Mutating a minibinder against a Streptomyces DUF6415 protein

The target was a DUF6415 family natural product biosynthesis protein, possibly one domain of it: MDWKQVYRSLDRLLGEDDHPQPTHIDHDAAEELAQRFRGAVMQLVHRGLRDDADRDPEAARLIALARELRDEELPSGAQQALGLLRRLGAVTVELVDRLESMGIIEGVSKC

The starting design was a 68-residue minibinder: MTKEEVIKAVKELIKEAEKSGDPNIQIIKEKLKVVLENLEKTDKPDQILIGEAMYIVLLTEYLAIINS

The two are predicted to dock like this:
């Protein structure tokens, strides 16, 4: 599985200066997306902890940040809600990358 | 989400992205194709989880663009 192309390129998108600024967002859809995101990032955290990822200081930092972001309520404003979702995305990408570099998950194809 | 649910969702978003001339949406579409290819190759739970996570990130950026 070659996830490296996907999440390296996503990291560039999440960090670009000319980010779109939404003027409207369906808040119920944003809530559903946030719940899916929180679930996915916490499954990655639990996956890492199965192999003691938190003994690595950077993975421990990412896990703590993921828990903090999971606990934030979704803001009601469109820009602030997108901001939380983008921060969840950034921590997800960094966590996948770190767990891959530690050999805990396979981000590159291995049959 | 199950593997099949993620694959369906990715295919639907690719279909919607194909309607746009926005170059950033076309970048998102190409990344969705990579996610789809990777998901179709695997039954490993870890790989399905990564695929779902990447789909959600791409959907977030897509929604940001179309709602700007």

The site was a largely helical, hydrophobic surface, including the target's Trp3, Val6, Leu10, Phe37 and Ala40, with Arg47 and Arg86 supplying charge. The binder met it through its second and third helices. All structures and outcomes here were computed, and none was measured. Each trial was compared with the baseline, the best design up to that point.

Trial 1. The first variant was p.Val35Thr/p.Leu49Ala/p.Ala64Asp/p.Ile65Val. Binder Val35 had touched the target's Trp3 and Val6, Leu49 its Ala40, Gln43 and Leu44, and Ala64 its Leu82, while Ile65 grazed its Pro20. The calculation disfavored the set. No reliable placement emerged; shrinking or polarizing several hydrophobic contacts probably hurt, but no single mutation could be blamed.

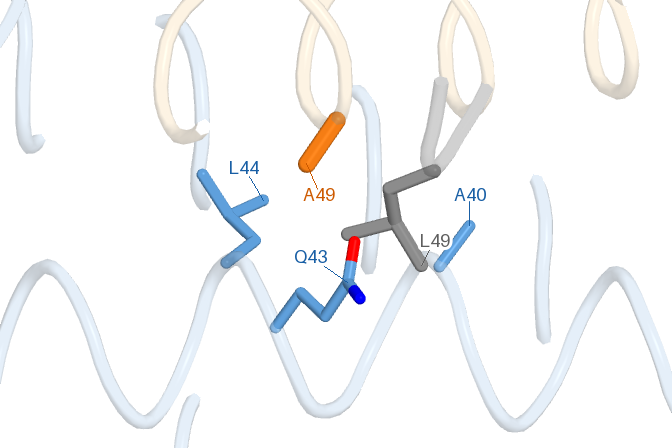
Binder p.Leu49Ala near target Ala40, Gln43 and Leu44, with the old side chain gray, the new one orange and target residues blue. These views use one predicted model apiece and draw its polar contacts as dashes; some don't hold up in repeat predictions, and the text doesn't count them.

Trial 2. In p.Val34Lys, lysine replaced a second-helix valine that rested against target Val6. This was predicted to impair binding. The binder's position became uncertain, perhaps because a charged side chain suited that nonpolar contact poorly.

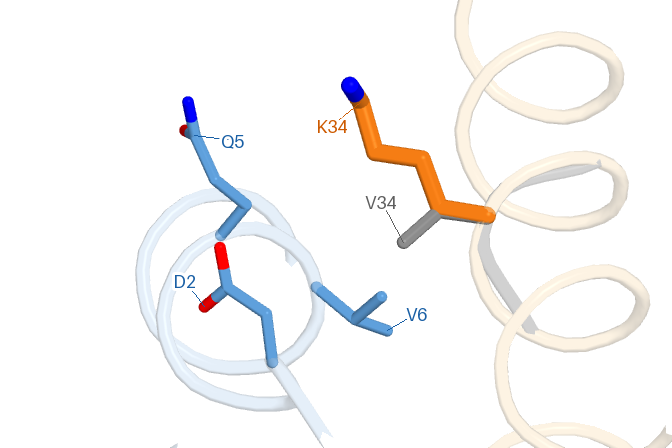
Binder p.Val34Lys, overlaid on the earlier pose, with target Asp2, Gln5 and Val6.

Trial 3. The mutation p.Gln47Ser shortened a third-helix residue that only brushed the target's Trp3, Glu106 and Gly107. It came out behind in the prediction. No dependable pose was found, which such faint contacts did not readily explain.

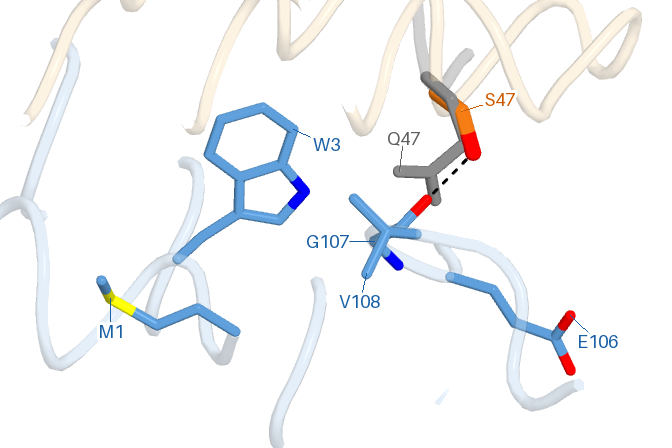
Binder p.Gln47Ser near target Trp3, Glu106 and Gly107.

Trial 4. Next came p.Val10Ile/p.Asn38His/p.Ala53Leu/p.Ile56Tyr. Binder Val10 had no lasting target contact, Asn38 touched the target's Met1 and Trp3, Ala53 just reached its Ala40 and Thr92, and Ile56 lay against its Leu33, Arg36 and Phe37. The combination was favored by the calculation and became the baseline. In a shifted pose, Leu53 contacted the target's Phe37, Ala40, Val41, Leu44 and Thr92, and Tyr56 added Ala40 to that position's partners. His38 hydrogen-bonded to the backbone of target Val108, while Ile10 still lacked a steady partner. Fuller packing plausibly helped, although the credit could not be divided.

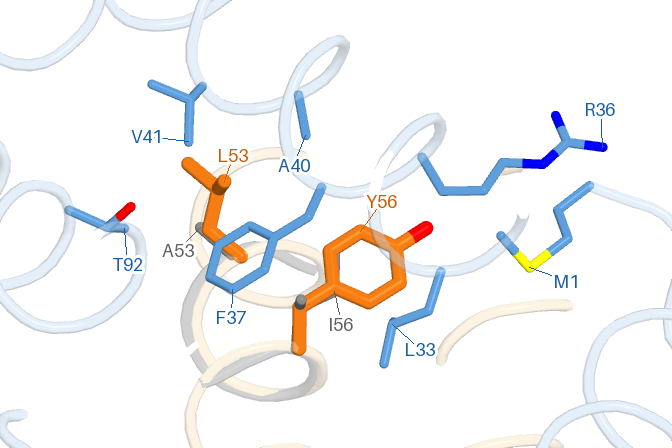
Binder p.Ile56Tyr/p.Ala53Leu, with the old binder overlaid on the new pose, near target Leu33, Phe37, Ala40 and Thr92.

Trial 5. With p.Glu12Tyr, an aromatic ring replaced a first-helix glutamate that touched target Tyr7. The change was predicted to be severely damaging. The binder could not be placed with confidence; added bulk or lost charge may have mattered, but the contacts left the cause open.

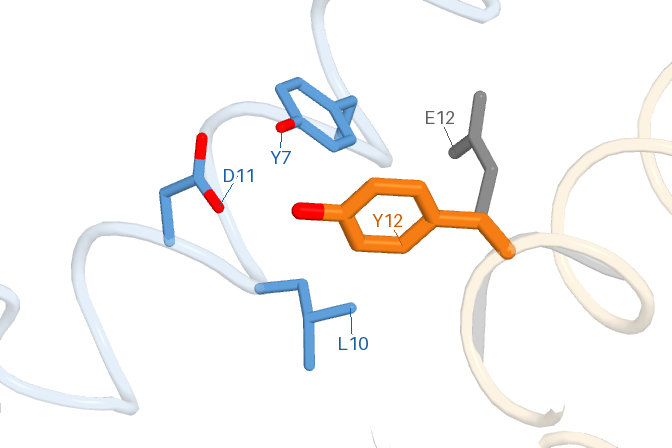
Binder p.Glu12Tyr, overlaid on the earlier pose, with target Tyr7, Leu10 and Asp11.

Trial 6. The reversion p.Tyr56Ile removed the ring covering the target's Leu33, Arg36, Phe37 and Ala40. It came out far behind in the prediction. The pose shifted and isoleucine kept only Phe37, suggesting that its β-branched shape fitted this patch less well than tyrosine in this baseline.

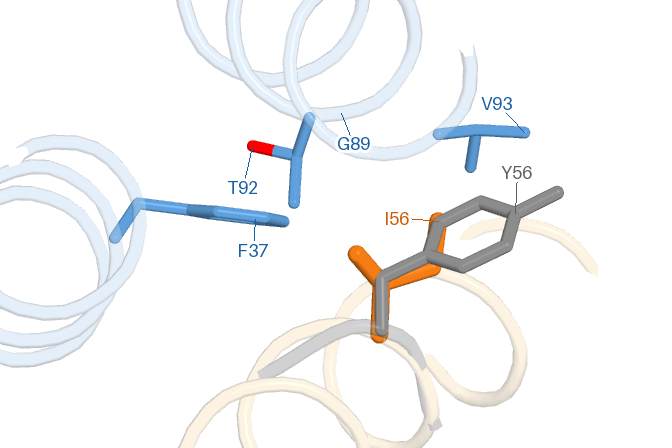
Binder p.Tyr56Ile, with the old binder overlaid on the new pose, near target Phe37, Gly89, Thr92 and Val93.

Trial 7. The mutation p.Lys44Asp reversed the charge of a loop residue that formed a salt bridge with target Glu106. It was predicted to improve binding greatly and was carried forward. Asp44 sat near the like-charged Glu106, so its own contact did not explain the gain. However, the pose shifted, and binder Lys31 gained contacts with the target's Val6 and Leu10 and a hydrogen bond to its Ser9, while some contacts elsewhere were lost. Aspartate may have acted indirectly, by shaping the loop before the third helix.

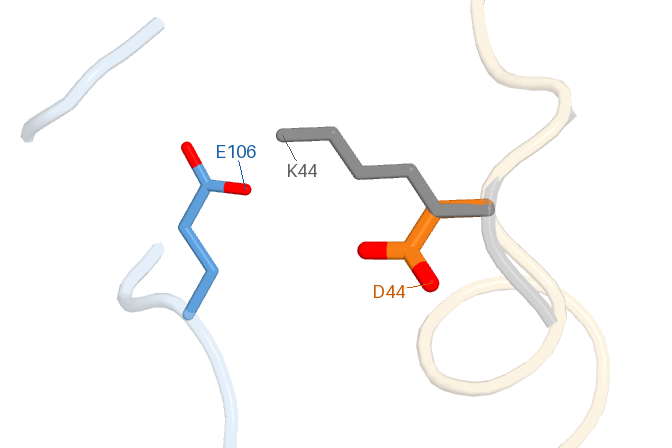
Binder p.Lys44Asp, with the old binder overlaid on the new pose, beside target Glu106.

Trial 8. In p.Leu53Ile, an isomer replaced the leucine nestled among the target's Phe37, Ala40, Val41, Leu44 and Thr92. The swap was predicted to be tolerated, without advantage, so the baseline stayed. Isoleucine lost Phe37 and Val41, but the remaining three contacts apparently sufficed.

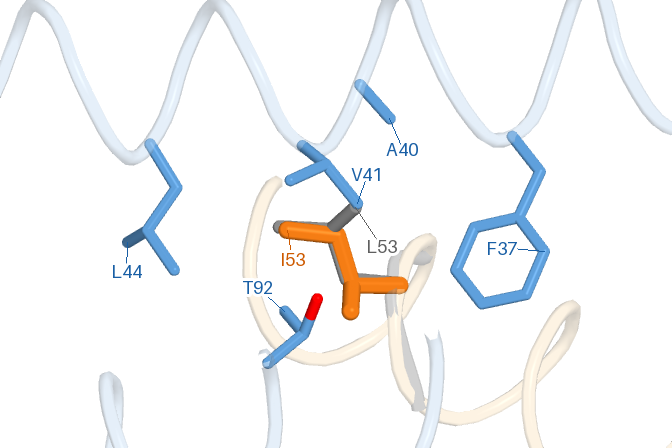
Binder p.Leu53Ile, with the old binder overlaid on the new pose, among target Phe37, Ala40, Val41, Leu44 and Thr92.

Trial 9. The mutation p.Met54Phe stiffened a side chain that touched the target's Trp3, Val6 and Val93. It came out level in the prediction and was not kept. Phenylalanine retained those partners and added target Tyr7, suggesting room for a ring but little need for one.

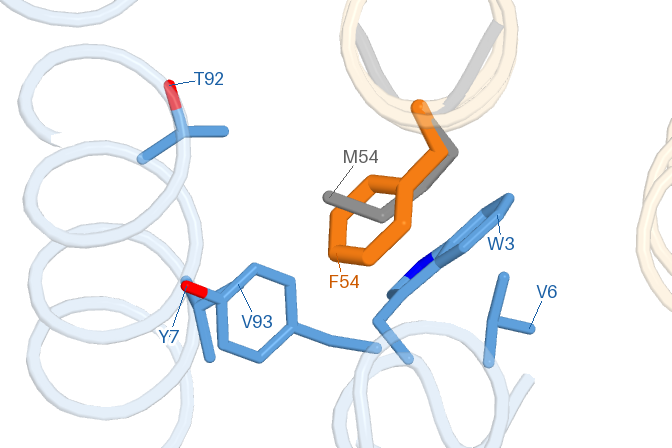
Binder p.Met54Phe near target Trp3, Val6, Tyr7 and Val93.

Trial 10. With p.Val57Trp, a large ring replaced a valine in only light contact with the target's Tyr7, Leu10, Phe37 and Gly89. The calculation neither favored nor disfavored it, and valine stayed. Tryptophan pressed against the target's Tyr7, Leu10, Asp11, Gly89 and Val93; crowding the charged Asp11 may have offset the extra packing.

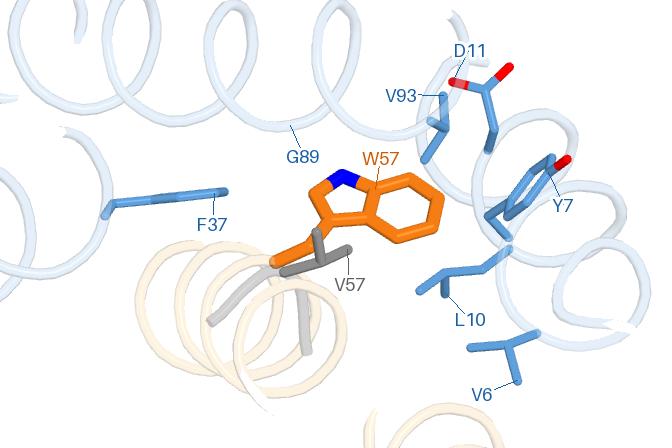
Binder p.Val57Trp near target Tyr7, Leu10, Asp11, Gly89 and Val93.

Trial 11. The variant p.Asp46Glu/p.Ile50Val/p.Leu53Met/p.Leu63Val altered the third helix. Binder Asp46 had formed a salt bridge with target Arg47, and Ile50 had touched the target's Trp3, Val96 and Ile105. Leu53 occupied the pocket by target Phe37, and Leu63 met target Ile25. Together these mutations were predicted to impair binding. Glu46 kept the bridge, but the pose shifted: Val50 lost Trp3 and Ile105, Met53 lost Phe37, and Val63 moved to the target's Leu10, Leu13 and Leu82. Binder Lys31 also lost its bond to target Ser9. Any of these changes could have contributed.

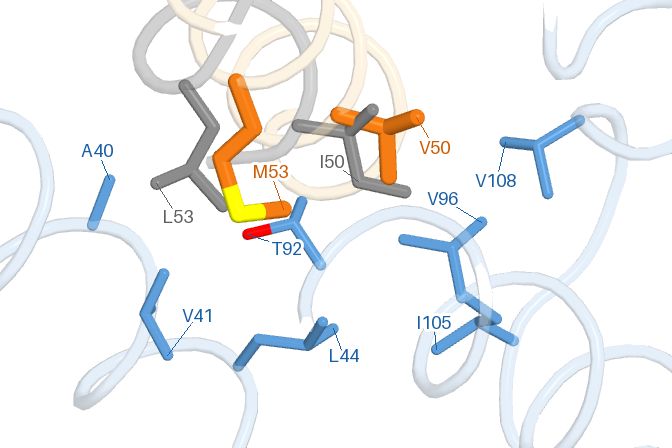
Binder p.Leu53Met/p.Ile50Val near target Ala40, Leu44, Val96 and Ile105.

Trial 12. In p.Tyr56Leu, leucine replaced the ring lying across the target's Leu33, Arg36, Phe37 and Ala40. The predicted effect was neutral, and tyrosine was retained. In a shifted pose, leucine touched the target's Trp3, Arg36 and Phe37. A ring thus seemed dispensable. Leucine may suit this helical position better than β-branched isoleucine, though the two were tested on different baselines.

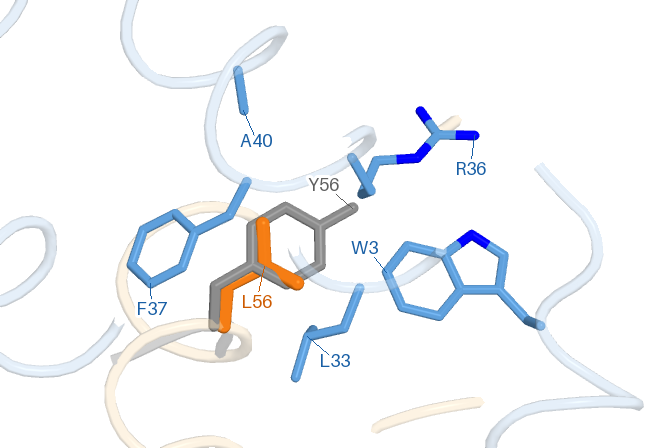
Binder p.Tyr56Leu, with the old binder overlaid on the new pose, near target Trp3, Arg36 and Phe37.

Trial 13. The mutation p.Val35Ile enlarged a residue resting on the target's Trp3 and Val6. It came out about even in the prediction, leaving the baseline unchanged. Isoleucine touched the same pair, so the added carbon apparently contributed little.

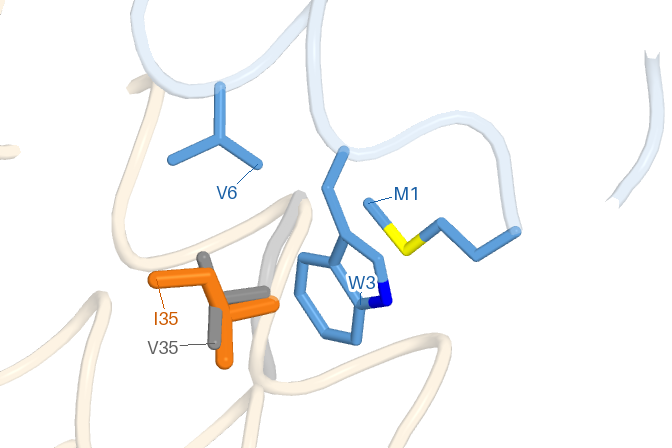
Binder p.Val35Ile beside target Met1, Trp3 and Val6.

Trial 14. The next variant was p.Lys31Phe/p.Leu53Phe/p.Tyr56Leu/p.Leu58Ile. Binder Lys31 had hydrogen-bonded to the target's Ser9 and Gln5 backbone, Leu53 and Tyr56 had flanked its Phe37, and Leu58 had touched its Val6. The calculation strongly disfavored the set. Phe31 kept nonpolar contacts but neither hydrogen bond, Phe53 reached only target Thr92, Leu56 lost target Ala40, and Ile58 merely skimmed target Leu10. Since Leu56 alone had been tolerated, the other mutations or their interplay were likelier causes.

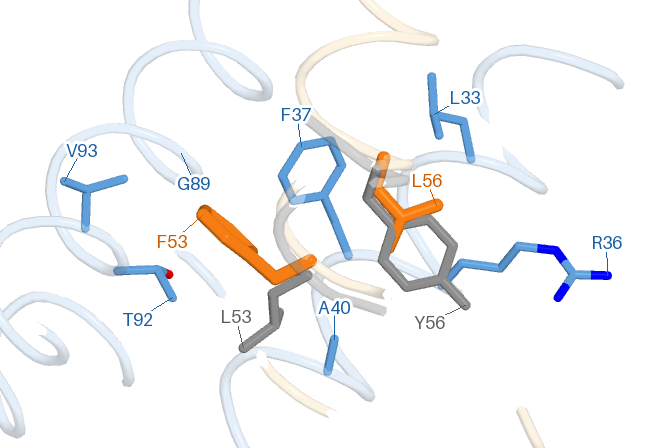
Binder p.Leu53Phe/p.Tyr56Leu near target Leu33, Arg36, Phe37 and Thr92.

Trial 15. With p.Met54Leu, a branched side chain replaced the methionine spanning the target's Trp3, Val6 and Val93. This was predicted to be tolerated but no better, and was not adopted. Leucine kept only Trp3, suggesting that the other two contacts were expendable.

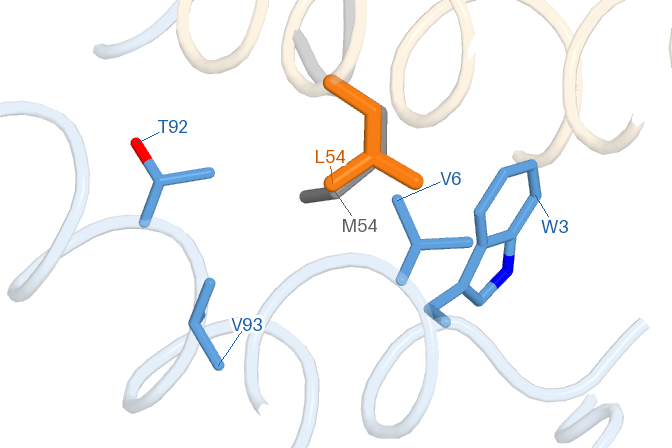
Binder p.Met54Leu near target Trp3, Val6 and Val93.

Trial 16. The variant p.Gln47Met/p.Gly51Leu/p.Tyr56Ile/p.Ile65Val changed the third helix. Binder Gln47 had hydrogen-bonded to the target's Trp3 and Glu106 backbone, Gly51 had grazed that Trp3, Tyr56 had covered the target's Phe37 patch, and Ile65 had no stable contact. The set was predicted to be highly damaging. The binder adopted a different pose, with Met47 against target Leu14, Leu51 brushing target Leu10, and Ile56 on the target's Phe37, Gly89, Thr92 and Val93. Lost hydrogen bonds, bulk at position 51 and the previously disfavored Ile56 were all plausible causes.

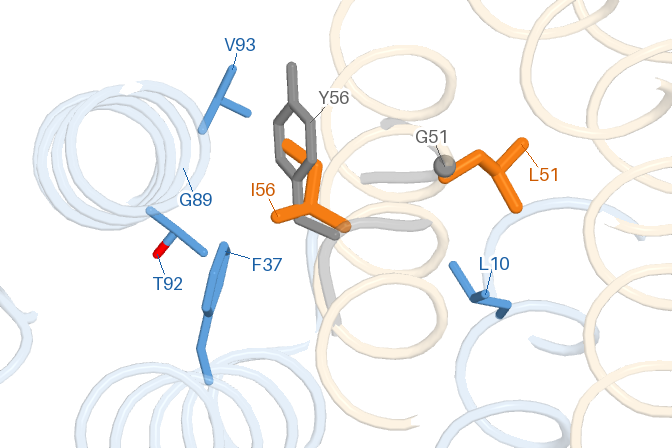
Binder p.Tyr56Ile/p.Gly51Leu, with the old binder overlaid on the new pose, near target Leu10, Phe37, Thr92 and Val93.

The best design came from trial 7 and carried p.Val10Ile/p.Asn38His/p.Lys44Asp/p.Ala53Leu/p.Ile56Tyr. It came out far ahead of the start in the prediction, with a confidently modelled interface: MTKEEVIKAIKELIKEAEKSGDPNIQIIKEKLKVVLEHLEKTDDPDQILIGELMYYVLLTEYLAIINS

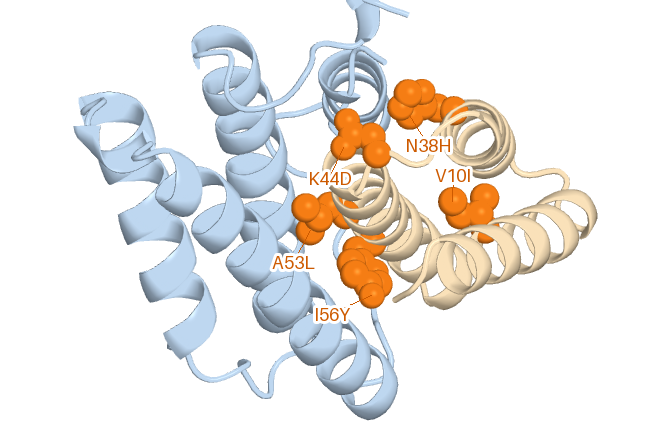
The final complex, with the target pale blue, the binder pale orange and side chains that differ from the start as orange spheres.

For this target, the predictions favored a hydrophobic third-helix face: leucine or isoleucine at binder position 53, tyrosine or leucine at 56, and Leu49 and Ile50 alongside, covering the target's Phe37, Ala40, Leu44 and Val96. Nonpolar binder residues at 34, 35 and 54 met the target's N-terminal segment around Trp3 and Val6. Conservative swaps at 35 and 54, like tryptophan at 57, brought no predicted gain.

The favored design held polar contacts from binder Lys31 to target Ser9, Gln47 to Trp3, Asp46 to Arg47 and Glu61 to Arg86. Aspartate was strongly preferred to lysine at binder position 44, despite the nearby target Glu106. The predictions argued against binder Tyr12, Lys34, Ser47 and, in the matured background, Ile56. Phenylalanine at 31 or 53 and leucine at 51 remained suspect, having appeared only in disfavored combinations.